The target was carbon monoxide dehydrogenase from Chloroflexota.

Target sequence: MKPELRILSLPCINSLEILLDFVYQRVIDSSLRNVWASITDPCVVEVHLPGQASVTKTGDKKYRVSFKISVGFFRPTVNINVHLSGIVNQASVDIEVTGKSMGAAVCGVGTIVIAPTDVGLTNLEINAEVQSSGLLNNVDDSKIKTATAEFIDAYLSKVETV

Starting minibinder sequence: SKYKLSKIPYFGLDIRRNRSDNIIKFLKDEIKNLPKGLSEEDKQDNKEMFMYLAYLFEVAKEQGISKENYKKYKKIVKLSKELWLKSLKQ

Modelled complex:
Amino acid sequence: MKPELRILSLPCINSLEILLDFVYQRVIDSSLRNVWASITDPCVVEVHLPGQASVTKTGDKKYRVSFKISVGFFRPTVNINVHLSGIVNQASVDIEVTGKSMGAAVCGVGTIVIAPTDVGLTNLEINAEVQSSGLLNNVDDSKIKTATAEFIDAYLSKVETV
Amino acid sequence: SKYKLSKIPYFGLDIRRNRSDNIIKFLKDEIKNLPKGLSEEDKQDNKEMFMYLAYLFEVAKEQGISKENYKKYKKIVKLSKELWLKSLKQ
Repeated sequence: MKPELRILSLPCINSLEILLDFVYQRVIDSSLRNVWASITDPCVVEVHLPGQASVTKTGDKKYRVSFKISVGFFRPTVNINVHLSGIVNQASVDIEVTGKSMGAAVCGVGTIVIAPTDVGLTNLEINAEVQSSGLLNNVDDSKIKTATAEFIDAYLSKVETV
Repeated sequence: SKYKLSKIPYFGLDIRRNRSDNIIKFLKDEIKNLPKGLSEEDKQDNKEMFMYLAYLFEVAKEQGISKENYKKYKKIVKLSKELWLKSLKQ
């Protein structure tokens, strides 16, 4: 199913607003097995997330993720609901997310695909459709994409250090 | 590696001329439509929104802002505080 069709079923999506395409690609200096665990294993996710992270199972392949980030003087909370589906072991997974922090909310649906490279590293690709609300309605799409990519880069860089 | 401030989006509010008015409208609508019985998570999110907007106002003052933007930022901070305090009373 195309990501844009799936995102229309999320409760925070407004069909009258433009969906933002998010595309990310990176070769990760880690094994396929390790990269896969960093995506699908809640214990691994909890270890790699910053500050006081917790991952709680809320249903079959459904998780509540909470962690803190540093913004100047204080450490606000990021709260995310995650649903994984369409799992092909060590190859691909479909992901639905709803996130909230500091009056900003985001909804997204997408697919994460991983594959080995010729030199034993892991290629990762993300293709997603996202919509934001709250304070994020007042931020340029390009800034949202950059912030998302920077967060993913930081997370995957932690994967490389294990 | 730790998150660095440069890797987490540090948003001064991207105040294009119309965006502060949109934020004011958003906050007024949130105050008006605030549901009863908010979860503790939602109350905390409102508190953190206020703290973030107050932080951005302090940064904007340090970087130098116009009198017009100063008034709009001040109103934004005031409204976000009102929203948080109202969420505590319900």

All structures and effects described here were computed rather than measured, with each effect based on a model's assessment of the predicted interface.

## Mutant 1

E48->D was predicted to improve binding and became the parent. In binder helix 2, glutamate had touched target P76, T77 and M102. Aspartate gave up a hydrogen bond to the T77 side chain but kept the one to its backbone, along with the P76 and M102 contacts. The shorter acid may have fitted this spot more comfortably.

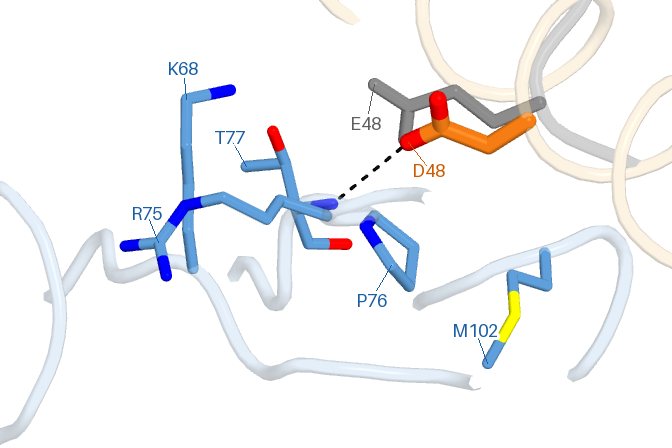
E48->D beside target P76, T77 and M102, with the old side chain gray, the new one orange and target residues blue. Only one of the repeated predictions is pictured each time, with dashes for its possible hydrogen bonds; the description keeps to bonds found in a majority of the models.

## Mutant 2

K7->T/P9->D/E41->K was predicted to be neutral and was not kept. T7 reached target A147 and hydrogen-bonded to E150, while D9 found no steady partner. K41 replaced a salt bridge to target R64 with a like-charge encounter. The binder shifted, gaining contacts through F11 but losing the D48 hydrogen bond, so gains and losses may have cancelled.

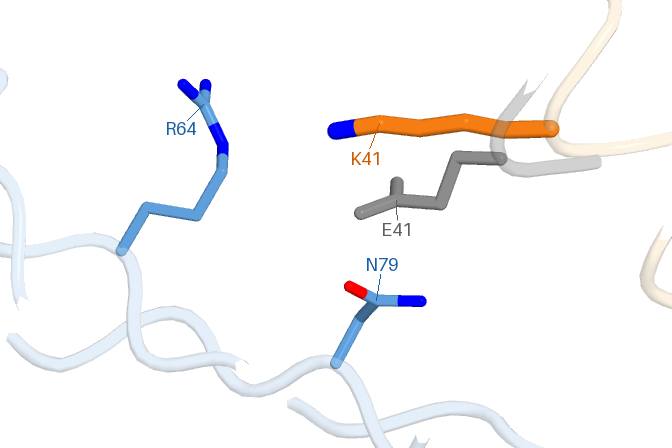
E41->K beside target R64 and N79.

## Mutant 3

E41->R/M51->V came out far behind in the prediction and was dropped. The parent's E41 had paired with target R64, and M51 had rested against target F74. The mutant could not be placed reliably. Charge repulsion or a shorter hydrophobic side chain could be responsible, although mutant 2 had tolerated a positive charge at 41.

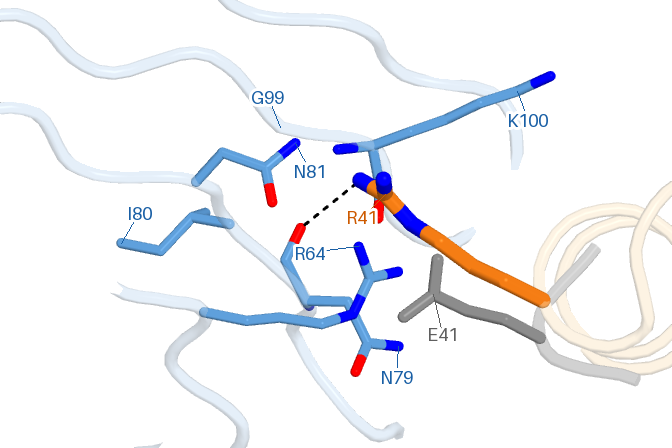
E41->R near target R64, N79 and K100.

## Mutant 4

Predicted affinity was much lower for L13->F/D45->V, and the parent stayed. L13 had touched target K143, while D45 had hydrogen-bonded to the backbone of target M102 and G103. Valine's side chain cannot make those bonds, a plausible cost, although no dependable pose emerged to show it.

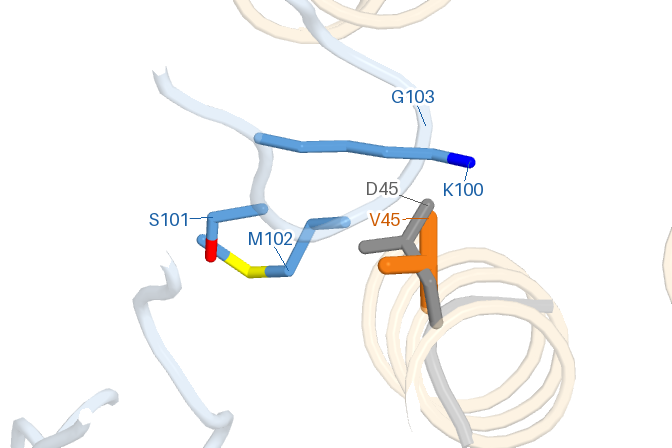
D45->V laid onto the parent's pose, beside target K100, S101, M102 and G103.

## Mutant 5

P9->Y/D48->Q was predicted to be strongly deleterious and was discarded. P9 had lacked a steady partner, whereas D48 had bonded to the target T77 backbone. Glutamine is longer and uncharged, and tyrosine adds bulk to helix 1, but the uncertain pose left the cause open.

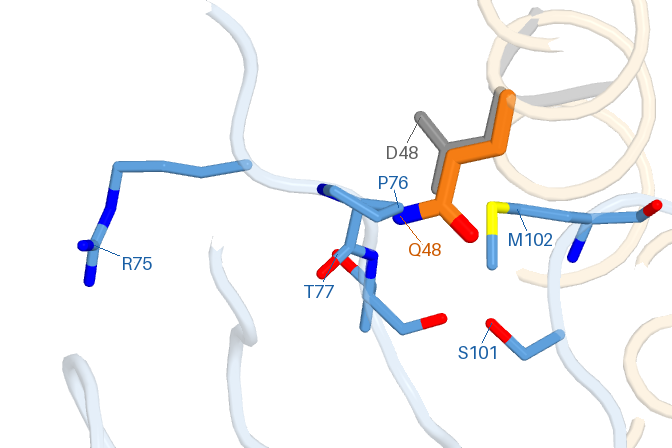
D48->Q laid onto the parent's pose, near target P76, T77 and M102.

## Mutant 6

R19->M/D42->P/D45->T was predicted to bind far worse and was not retained. All three replaced residues had made polar contacts: R19 with the target N137 backbone, D42 with target K100, and D45 with the target M102 and G103 backbone. Proline might also have distorted helix 2. No convincing complex was obtained.

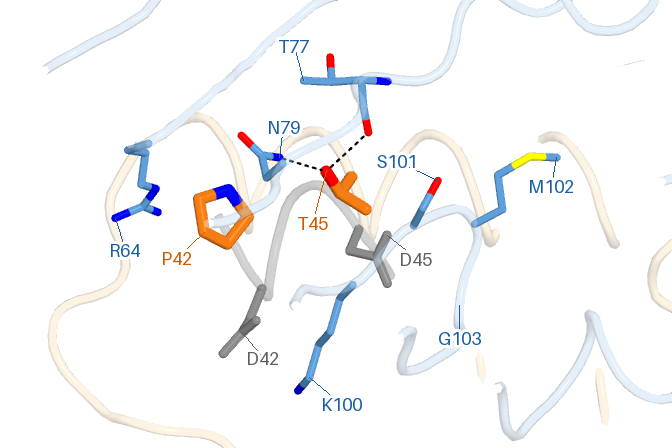
D45->T and D42->P near target K100, S101, M102 and G103.

## Mutant 7

P9->A/I23->M/Y55->I was predicted to impair binding severely, leaving the parent in place. I23 had touched target N138, and Y55 had covered target V71, G72 and F73. Isoleucine may be too small to replace a ring along that loop, but the mutant's placement was too uncertain to tell.

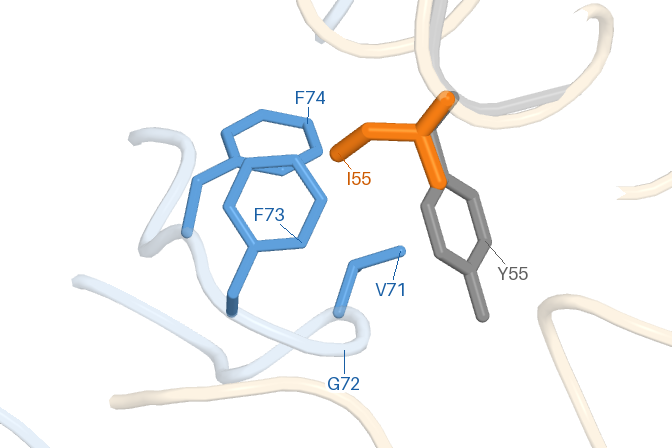
Y55->I laid onto the parent's pose, beside target V71, G72, F73 and F74.

## Mutant 8

For P9->Y/M49->L/M51->L, predicted affinity was far lower, and nothing was kept. M49 had nestled against target M102, G103 and L135, and M51 against target F74. No reliable pose remained. Branched leucines might fit less well than flexible methionines, although P9->Y, shared with mutant 5, was also a suspect.

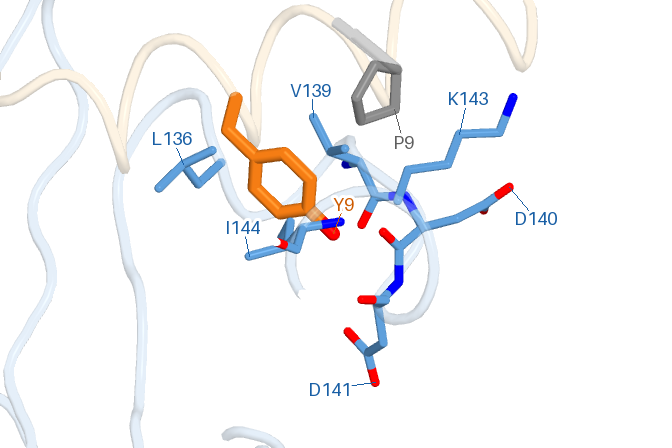
P9->Y laid onto the parent's pose, near target L136, V139, K143 and I144.

## Mutant 9

G12->S/R16->M came out ahead in the prediction and became the parent. Neither helix 1 position held a steady target contact just before or after the change. The binder shifted, however, bringing F11 against target L136 and K143 and giving D14 a salt bridge to K143. The benefit was probably indirect.

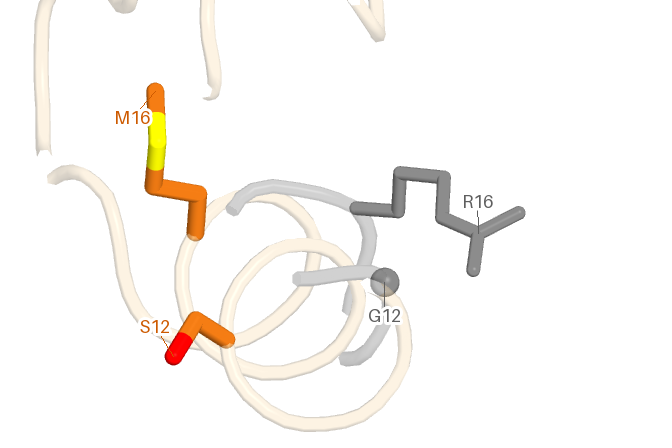
R16->M and G12->S, with the old binder laid onto the new pose and no target residue close enough to draw.

## Mutant 10

R19->E/Y52->L was predicted to bind much worse and was set aside. R19 had bonded to the target N137 backbone, and Y52 had touched target V71, F74 and M102. The mutant had no trustworthy pose. One possible cause was that glutamate, unlike arginine, cannot donate a hydrogen bond to a backbone carbonyl.

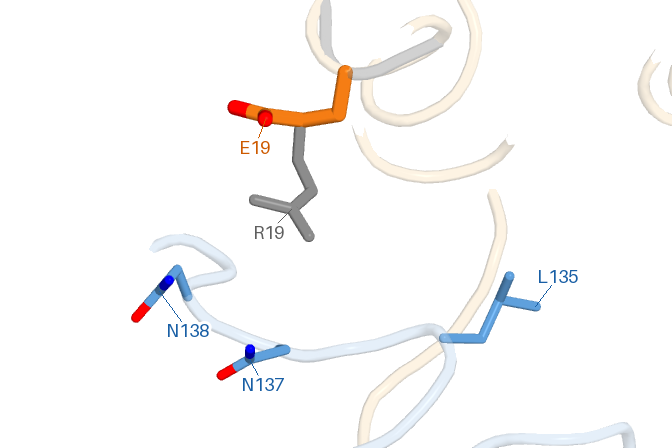
R19->E laid onto the parent's pose, near target L135, N137 and N138.

## Mutant 11

K2->E/E41->A/Y52->L was predicted to be beneficial and was carried forward. Position 2 had no steady contact either way, A41 gave up the salt bridge to target R64, and L52 kept target F74 and M102 but lost V71. These contacts did not explain the gain. Leucine's acceptance here did point toward R19->E as the problem in mutant 10.

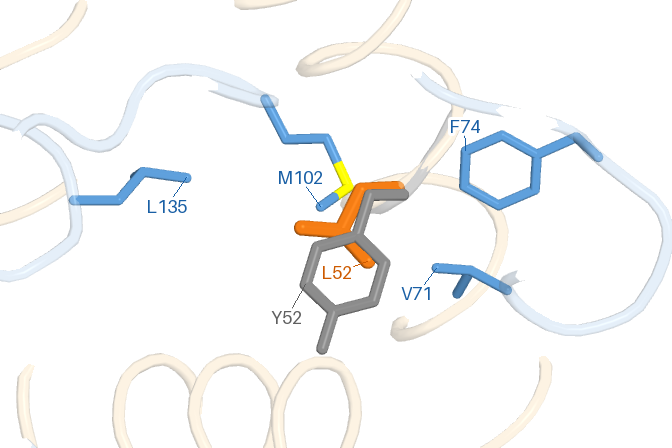
Y52->L among target V71, F74, M102 and L135.

## Mutant 12

L5->F/F11->M/D45->L fell far behind the parent in the prediction and was dropped. L5 had touched target F151, and F11 target K143 and A147. As in mutants 4 and 6, replacing D45 coincided with an unreliable pose, suggesting that its bonds to the target backbone mattered, though it was not changed alone.

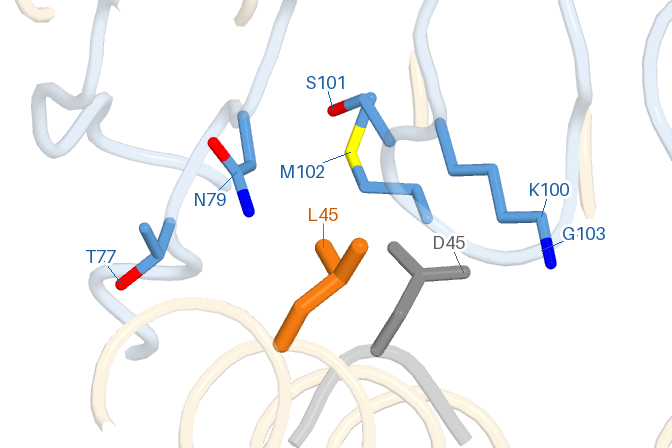
D45->L near target K100, S101, M102 and G103.

## Mutant 13

With A41->E/A60->L, predicted affinity was much lower, so the parent stood. E41 regained its salt bridge to target R64, and L60, like alanine, had no steady target contact. The binder shifted: L52 reached target L135, while Y3 left target P50, F151 and A154. Extra bulk at 60 may have disturbed the binder's own packing.

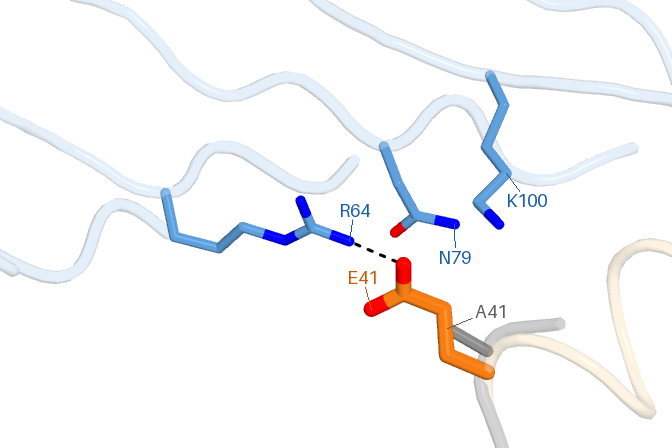
A41->E near target R64, N79 and K100.

## Mutant 14

K7->R/D48->E was predicted to impair binding greatly and was not kept. K7 had touched target E150, and R7 added a salt bridge to it and a contact with target T146. E48 made the same contacts as D48. The contacts did not account for the loss, although its direction agreed with mutant 1.

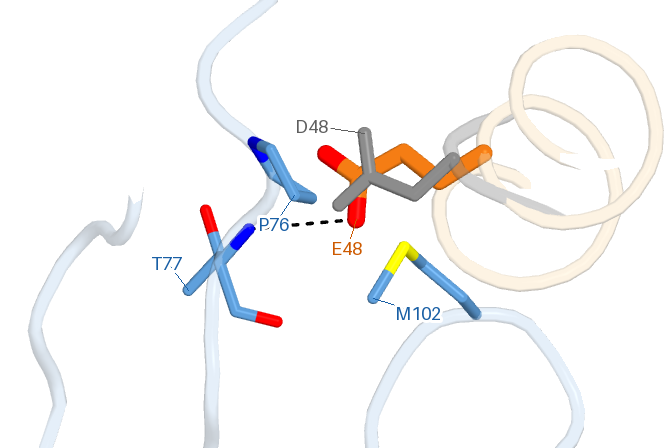
D48->E beside target P76, T77 and M102.

## Mutant 15

P9->D/A41->E/L53->F was predicted to bind better and became the parent. D9 only grazed target V71 and G72, E41 paired with target R64, and F53 reached target L135, where the parent's leucine had no steady contact. Binder I8 gained target I69, and R19 gained target V139 and the N137 backbone, while Y3 lost its contacts. The larger ring may have helped. Mutant 13 had also restored E41 and released Y3, which implicated A60->L in that earlier loss.

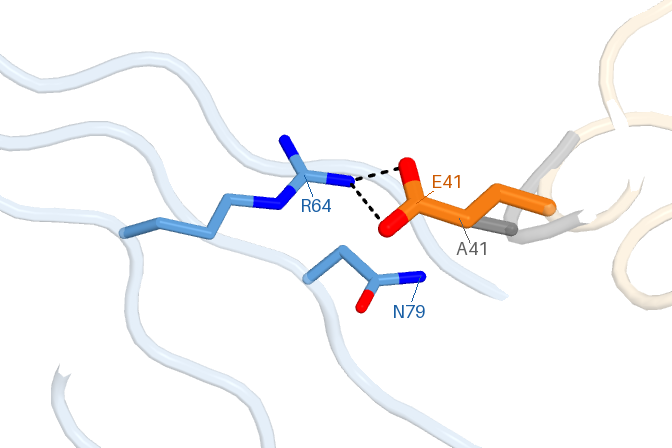
A41->E beside target R64 and N79.

## Mutant 16

R19->K/F26->M/Q63->K was predicted to be highly deleterious and was discarded. K19 still touched target N138 but lost arginine's bonds to the N137 and N138 backbone and its V139 contact. M26 kept target G134 and L135, and position 63 remained without a steady partner. Binder I8 and F11 lost contacts, while K7 and M49 gained some. The missing hydrogen bonds offered a plausible explanation.

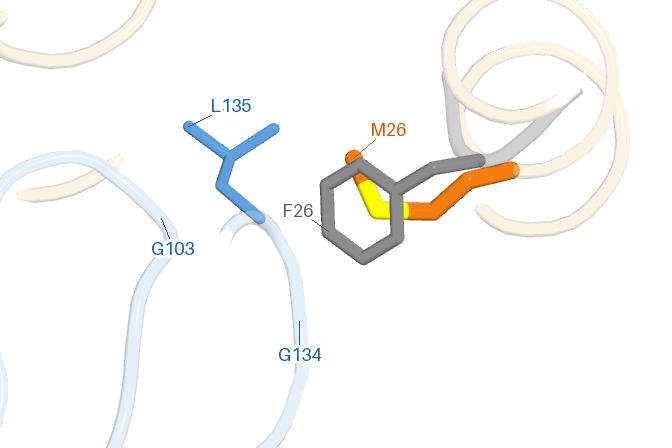
F26->M near target G103, G134 and L135.

## Mutant 17

R19->Y/F26->Y/D48->E left predicted affinity about unchanged, and the parent was retained. Y19 kept target N138 and V139, reached K143, and hydrogen-bonded to D140 instead of N137 and N138. Y26 preserved the contacts of F26. E48 traded target M102 for a bond to the T77 side chain, and binder D45 lost target S101. Tyrosine's new bonds may have offset the losses.

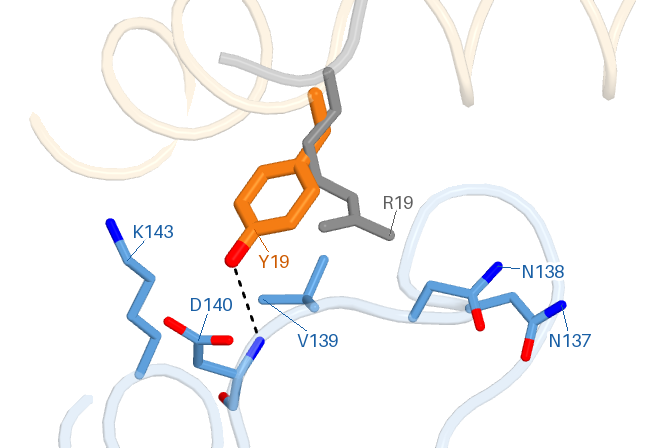
R19->Y beside target N137, N138, V139, D140 and K143.

## The resulting design

Mutant 15 was the best overall, with a confidently modelled interface and far higher predicted affinity than the start. It carried K2->E/P9->D/G12->S/R16->M/E48->D/Y52->L/L53->F.

Final sequence: SEYKLSKIDYFSLDIMRNRSDNIIKFLKDEIKNLPKGLSEEDKQDNKDMFMLFAYLFEVAKEQGISKENYKKYKKIVKLSKELWLKSLKQ

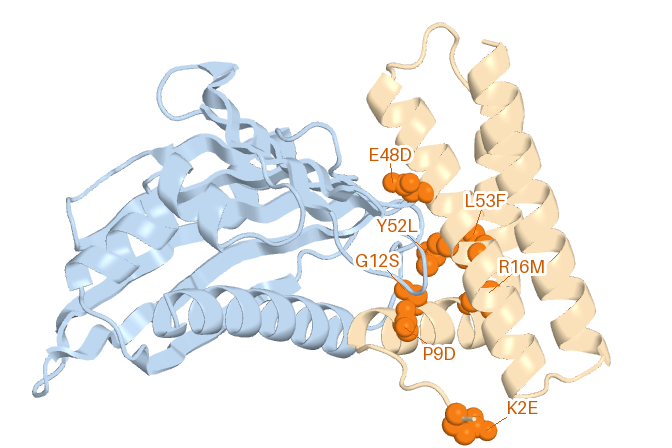
The final complex, with the target pale blue, the binder pale orange and side chains that differ from the start as orange spheres.

## What the predictions favored

On binder helix 2, the predictions favored short acids facing the target backbone: D45 at M102 and G103, and D48 at T77. Only E48->D was tested alone, so the other preferences were inferences. D42 paired with target K100 and E41 with target R64, although the latter bridge appeared dispensable. Hydrophobic or aromatic side chains at binder 49, 51, 52, 53 and 55 covered target V71, F74, M102 and L135.

On helix 1, the favored design placed F11 and D14 against target K143, and I23 and F26 against target L135. Position 19 suited a large hydrogen-bond donor, arginine or perhaps tyrosine, that could reach the target's N137 to D140 loop.

The predictions disfavored combinations that replaced D45, put lysine, methionine or glutamate at 19, exchanged M49, M51 or Y55 for branched aliphatic residues, or introduced tyrosine at 9 or leucine at 60.